A serine at the tip of a short helix, just after an aspartate and beside a patch of nonpolar side chains, marks the site on our target, a bacterial carrier domain-containing protein. The binder is a 90-residue minibinder. All structures here are computed, and every verdict on binding is a prediction drawn from them, not a measurement.

Target sequence: MSTPRRAQIREYIEDNFLFREDIDAIGDTDSLLDAGLIDSTGILELVAYLESQFAIVVADQDIVPENLDSIERIDAYVARCQGTAIAA

Starting binder: SNYRNPRLGRLVEEFEQRILSDEEFTVEDLKELIDVLIKIIKEIADGNYTKEVREEIEFLKELKKNETGTRFQSIFLKWHLIVLIAKHNQ

Computed backbone of the complex, before any changes:
């Protein structure tokens, strides 16, 4: 069920944010902001990771919680970026 | 408004809506956003200006002085508003 893309995003969040915060787990739909996992430095790191790992450009206007505040939202956003590039 | 200063509450709402509605920010907009961030921090602190609070304010003042609209600065400031709104609502 989980795509390689979502699994990669989960691994990144787990390795870079959950481990540092000593948090055991986070669900795909859990808010990363409410969990205290993504501050202003963290969002910069996440955006750089997404651009490098998935070969996409994250538009500044897209850096909003609707797109980035959970593993599920991040996965869907990356899929849209990859699908939009193909359709263009 | 959740803000003790109602003018601040309106400015926060305006900036939040601009971020959510995909509007571009000029360098002047980012400088004004920095002023708004500092005011939110002061409201959260409510007179309790710890070392951490003072350092955050001084960092933002230095950013404002040197703001040139870089991509990283724009992302940082916009997301910082999102973080501070969440903290203020606690």

That serine is target S40. The binder's fourth helix lies across the site, with F76 and H80 against S40, F72 and I75 against target L44, and W79 among target L33, I43, I63 and their neighbours. Each trial mutates the reference, meaning the best design so far.

In what direction, if any, does E to R at binder position 24 move predicted binding? It stays about where it is. Neither side chain keeps up a contact with the target from this loop, which probably explains why reversing the charge matters so little. The starting design remains the reference.

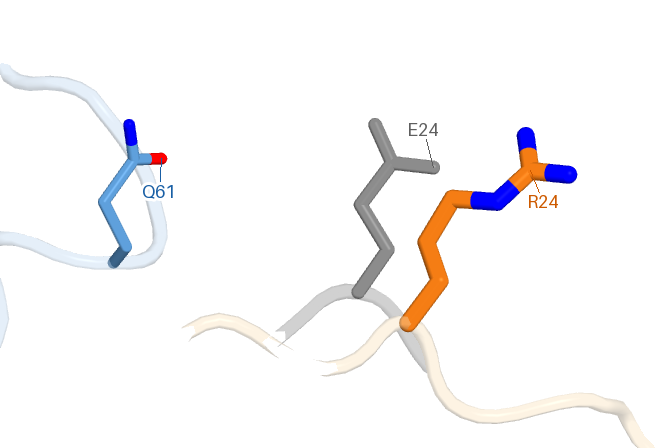
E to R at position 24 is shown near target Q61, with the old side chain gray, the new one orange and target residues blue. Each close-up shows one of several predicted models, with close polar atoms joined by dashes; only those that persist from model to model count as bonds in the text.

Is predicted binding stronger or weaker with D to G at position 22? Much stronger, and this variant becomes the reference. Both residues only graze target Q61, so the contacts do not explain the gain. Glycine has no side chain and allows unusual backbone angles, so it may let this binder loop settle more comfortably.

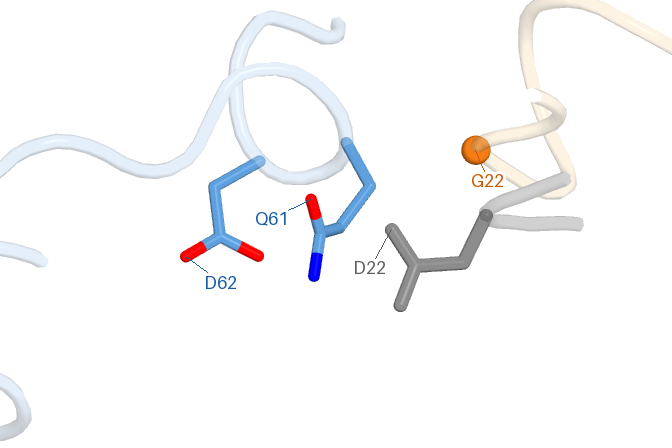
D to G at position 22 is shown with target Q61 and D62.

True or false: V to S at position 83 is predicted to bind less tightly than the reference. True, so valine stays. V83 rests against target D39, whereas serine only brushes target L33, I38, D39 and S40. Other contacts shift, and binder F76 and H80 lose their backbone hydrogen bonds with S40. A small polar side chain probably fills this space less well.

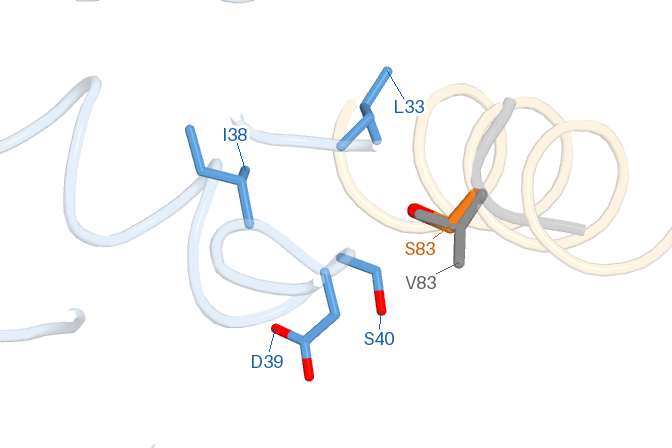
V to S at position 83 is shown with target L33, I38, D39 and S40.

Which way, if any, does F to Y at position 76 shift computed binding? Neither way to speak of, and F76 is kept. Both rings lie against target S40 and L44, suggesting room for the added hydroxyl. The backbone hydrogen bond to S40 and binder L20's contact with target V64 disappear, while binder H80 settles against S40.

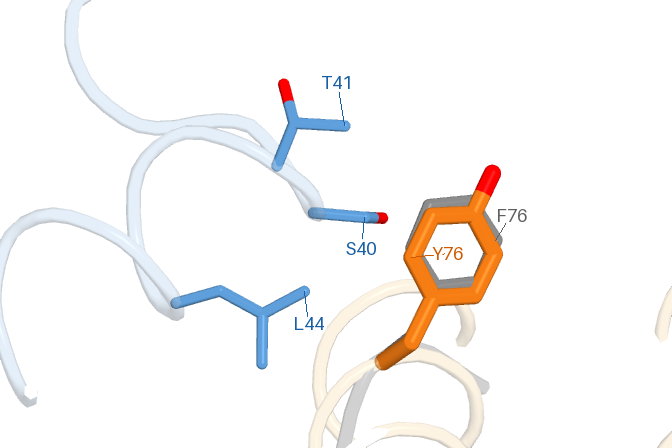
F to Y at position 76 is shown with target S40, T41 and L44.

Which word fits predicted binding after W to Y at position 79 together with V to R at position 83, stronger or weaker? Far weaker, and both are dropped. The variant has no reliable placement on the target. In the reference, W79 nestles among target L33, I38, D39, I43, I63, V64 and P65 and hydrogen-bonds to the I38 backbone, while V83 meets D39. A smaller ring and a long charged neighbour could each disturb that fit.

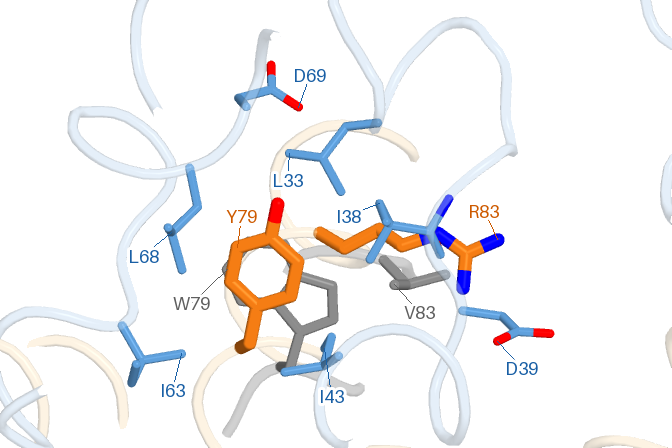
W to Y at position 79 and V to R at position 83 are shown with target residues including L33, I38, D39, I43 and I63.

True or false: F to I at position 72 plus I to G at position 75 loosens predicted binding. True, by a wide margin, so the reference stands. F72 and I75 both cover target L44, and I75 also reaches target I63; the variant yields no trustworthy arrangement. Glycine removes a nonpolar side chain and tends to destabilize helices, a plausible cause, although the two mutations are not separated.

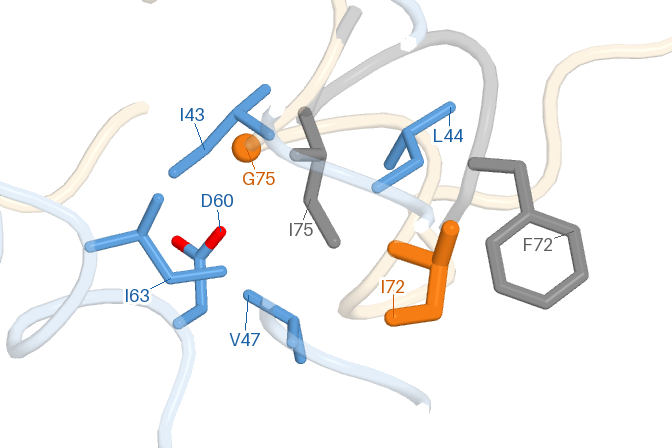
F to I at position 72 and I to G at position 75 are shown with target I43, L44, V47, D60 and I63.

In what direction, if any, does L to V at position 20 move modelled binding? Downward, so leucine stays. From the binder's first helix, L20 leans on target V64, which the shorter valine scarcely reaches. Lost reach may contribute, as may valine's poorer fit to a helix, since the Y76 variant loses this contact at no evident cost.

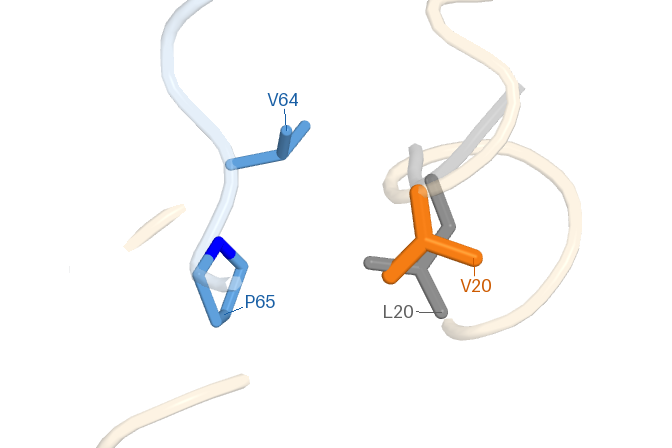
L to V at position 20 is shown with target V64 and P65.

Stronger or weaker: what is expected of binding with F to L at position 76? Weaker, and F76 is retained. Leucine still touches target S40 and L44 but lacks the backbone hydrogen bond to S40. Tyrosine lacks that bond too and holds level, so the likelier explanation is that a broad aromatic ring covers this surface better.

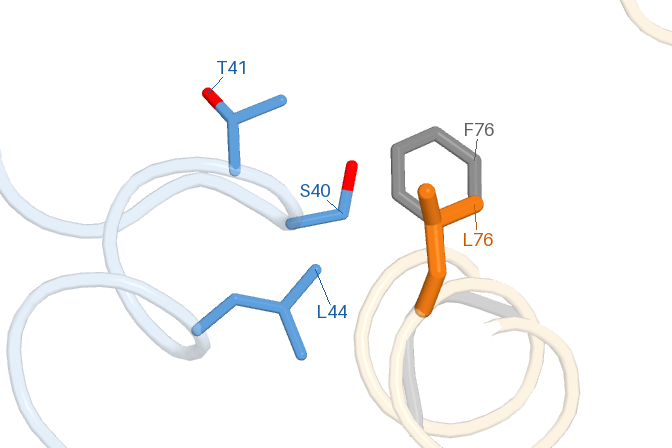
F to L at position 76 is shown with target S40, T41 and L44.

True or false: W to M at position 79 gives looser computed binding than the reference. True, far looser, and tryptophan stays. The variant cannot be placed with any certainty. Methionine is nonpolar, but it offers neither a wide face for the patch around target L33, I43 and I63 nor a side-chain hydrogen bond donor for the I38 backbone. Nonpolar character alone seems insufficient.

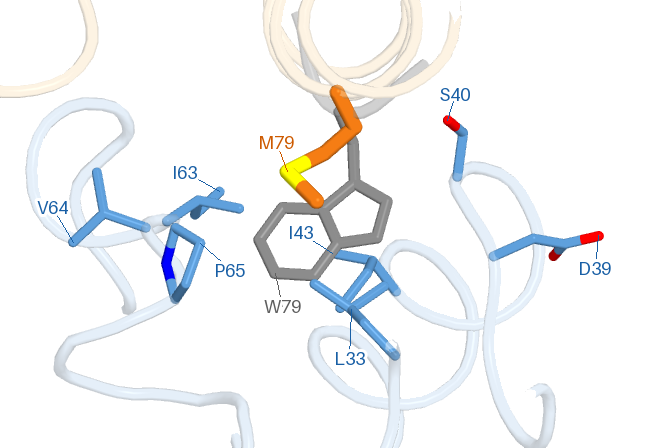
W to M at position 79 is shown with target L33, D39, S40, I43, I63, V64 and P65.

Where, if anywhere, does predicted binding go with H to Q at position 80 and V to P at position 83? Sharply downward, and neither is kept. In the reference, H80 hydrogen-bonds with target S40 and V83 lies on target D39; the variant's contacts are too uncertain to describe. Proline may break the binding helix, but its effect cannot be told apart from the loss of histidine.

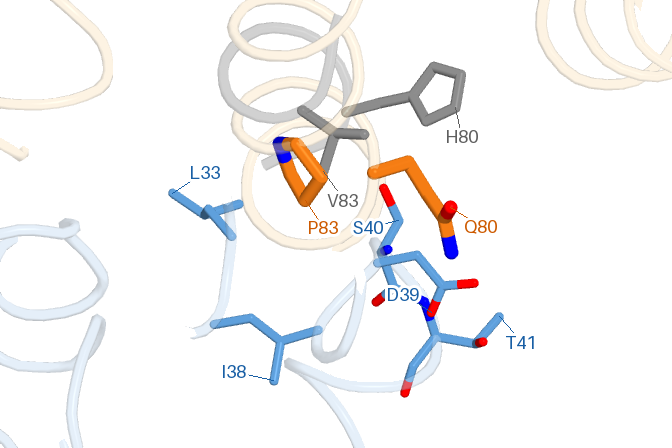
H to Q at position 80 and V to P at position 83 are overlaid on the earlier design's pose, with target L33, I38, D39, S40 and T41.

Do G to Y at position 69 and F to D at position 72 together make modelled binding stronger or weaker? Stronger, and both enter the reference. Loop position 69 has no lasting target contact before or after, and D72 sits against target L44 as F72 does. Binder H80 gains packing against target S40, while W79 loses its contact with target D39. These shifts do not clearly explain the gain, and neither mutation can claim it alone.

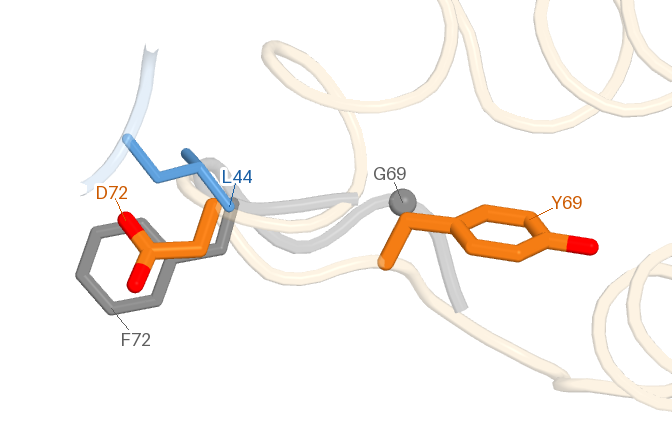
G to Y at position 69 and F to D at position 72 are shown with target L44.

True or false: W to Y at position 79, on its own, is predicted to bind less tightly than the reference. True, so W79 remains. Tyrosine keeps target I43, I63, V64 and P65 but gives up L33 and I38, including the backbone hydrogen bond. Binder F76 and I82 also slip off target L44 and L33, respectively. The smaller ring apparently spans only part of the patch.

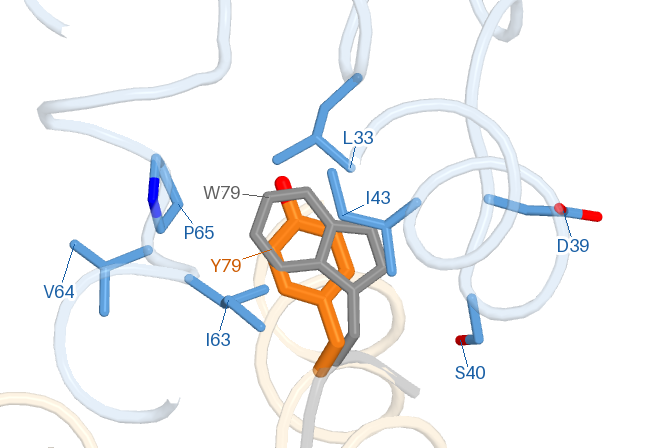
W to Y at position 79 is shown with target L33, D39, S40, I43, I63, V64 and P65.

Which way, if any, does G to N at position 22 take expected binding? Downward, and glycine stays. Asparagine lies against target Q61 and hydrogen-bonds to it, where glycine hardly makes contact. However, binder R71 loses its salt bridge to target E51, and F76 and H80 lose packing against target L44 and S40, respectively. As with aspartate, a side chain here may constrain the loop at the expense of the wider interface.

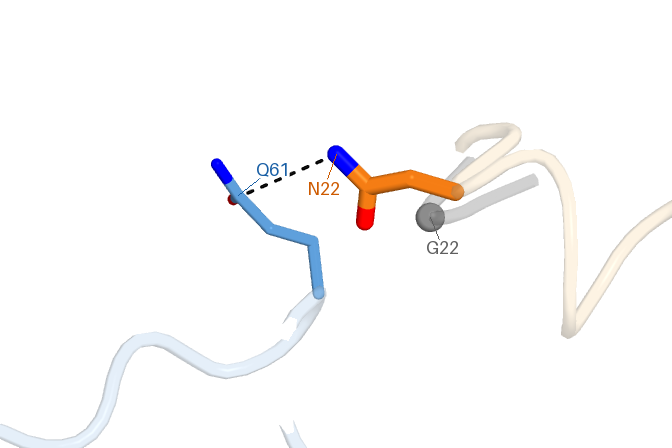
G to N at position 22 is shown with target Q61.

Is stronger or weaker the word for predicted binding with I to F at position 82? Stronger, and F82 joins the reference. Both residues contact target L33 and P65, but the larger ring probably covers these nonpolar side chains more fully. Binder A86 now reaches L33 too, although W79 and H80 lose packing against target I38 and S40, respectively.

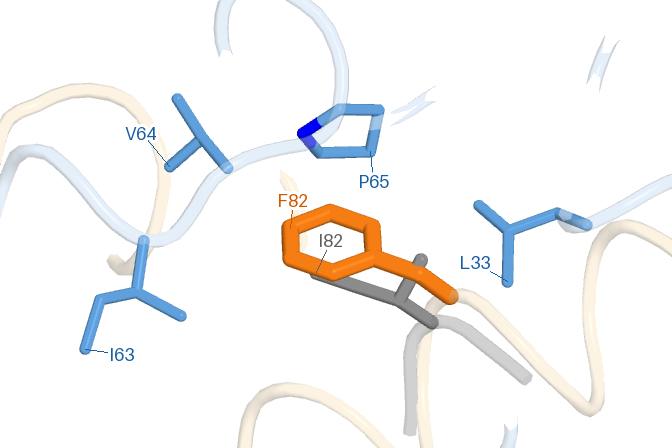
I to F at position 82 is shown with target L33, I63, V64 and P65.

True or false: D to A at position 72 weakens computed binding. False; it is roughly equal, and D72 stays. Alanine touches target L44 just as aspartate does. Leucine offers a charge no partner, so the acidic group appears dispensable.

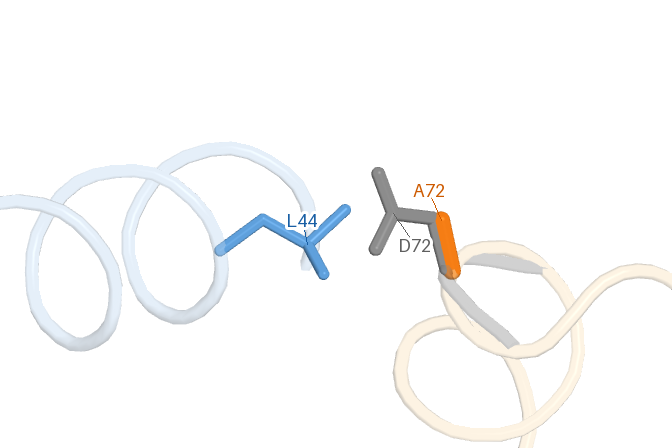
D to A at position 72 is shown with target L44.

In what direction, if any, do D to Q at position 72 and V to R at position 83 move predicted binding? Downward, so neither is adopted. Q72 still meets target L44, R83 keeps valine's current contacts with target L33 and D39, and binder W79 regains packing against target I38. The contacts leave the decline unexplained. Arginine forms no salt bridge with D39 and may be too bulky, but glutamine could also contribute.

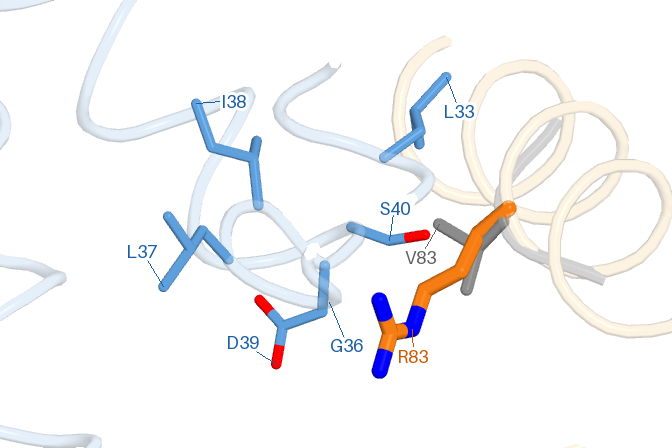
V to R at position 83 is shown with target L33, G36, L37, I38, D39 and S40.

The best design overall carries D to G at position 22, G to Y at position 69, F to D at position 72 and I to F at position 82. It is predicted to bind far better than the start, with a confidently modelled interface.

Final binder: SNYRNPRLGRLVEEFEQRILSGEEFTVEDLKELIDVLIKIIKEIADGNYTKEVREEIEFLKELKKNETYTRDQSIFLKWHLFVLIAKHNQ

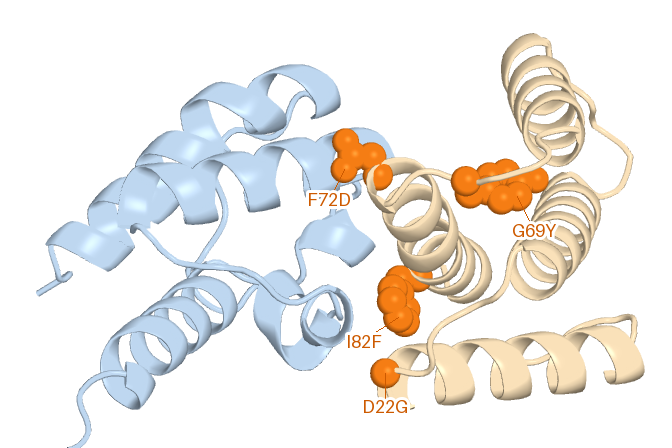
The final complex is shown with the target pale blue, the binder pale orange and the side chains that differ from the start as orange spheres.

Against this target, the predictions favor an intact helix centred on tryptophan at binder position 79, which covers the nonpolar patch and hydrogen-bonds to the backbone of target I38. Around it they favor an aromatic ring at 76 over target S40 and L44, phenylalanine at 82 over target L33 and P65, and a compact nonpolar valine at 83. Binder I75 on target L44 and I63, H80 on target S40, and R71 paired with target D60 also carry the modelled interface, though none is tested alone. Outside this helix, leucine is preferred at 20 and glycine at 22. Position 72 accepts aspartate or alanine, 24 accepts either charge, and the separate value of Y69 is unknown.

The predictions disfavor smaller side chains at 20 and 79, leucine at 76, serine at 83, and aspartate or asparagine at 22, even when the latter adds a hydrogen bond. Glycine or proline within the binding helix and arginine at 83 also look best avoided, though that evidence comes only from paired mutations.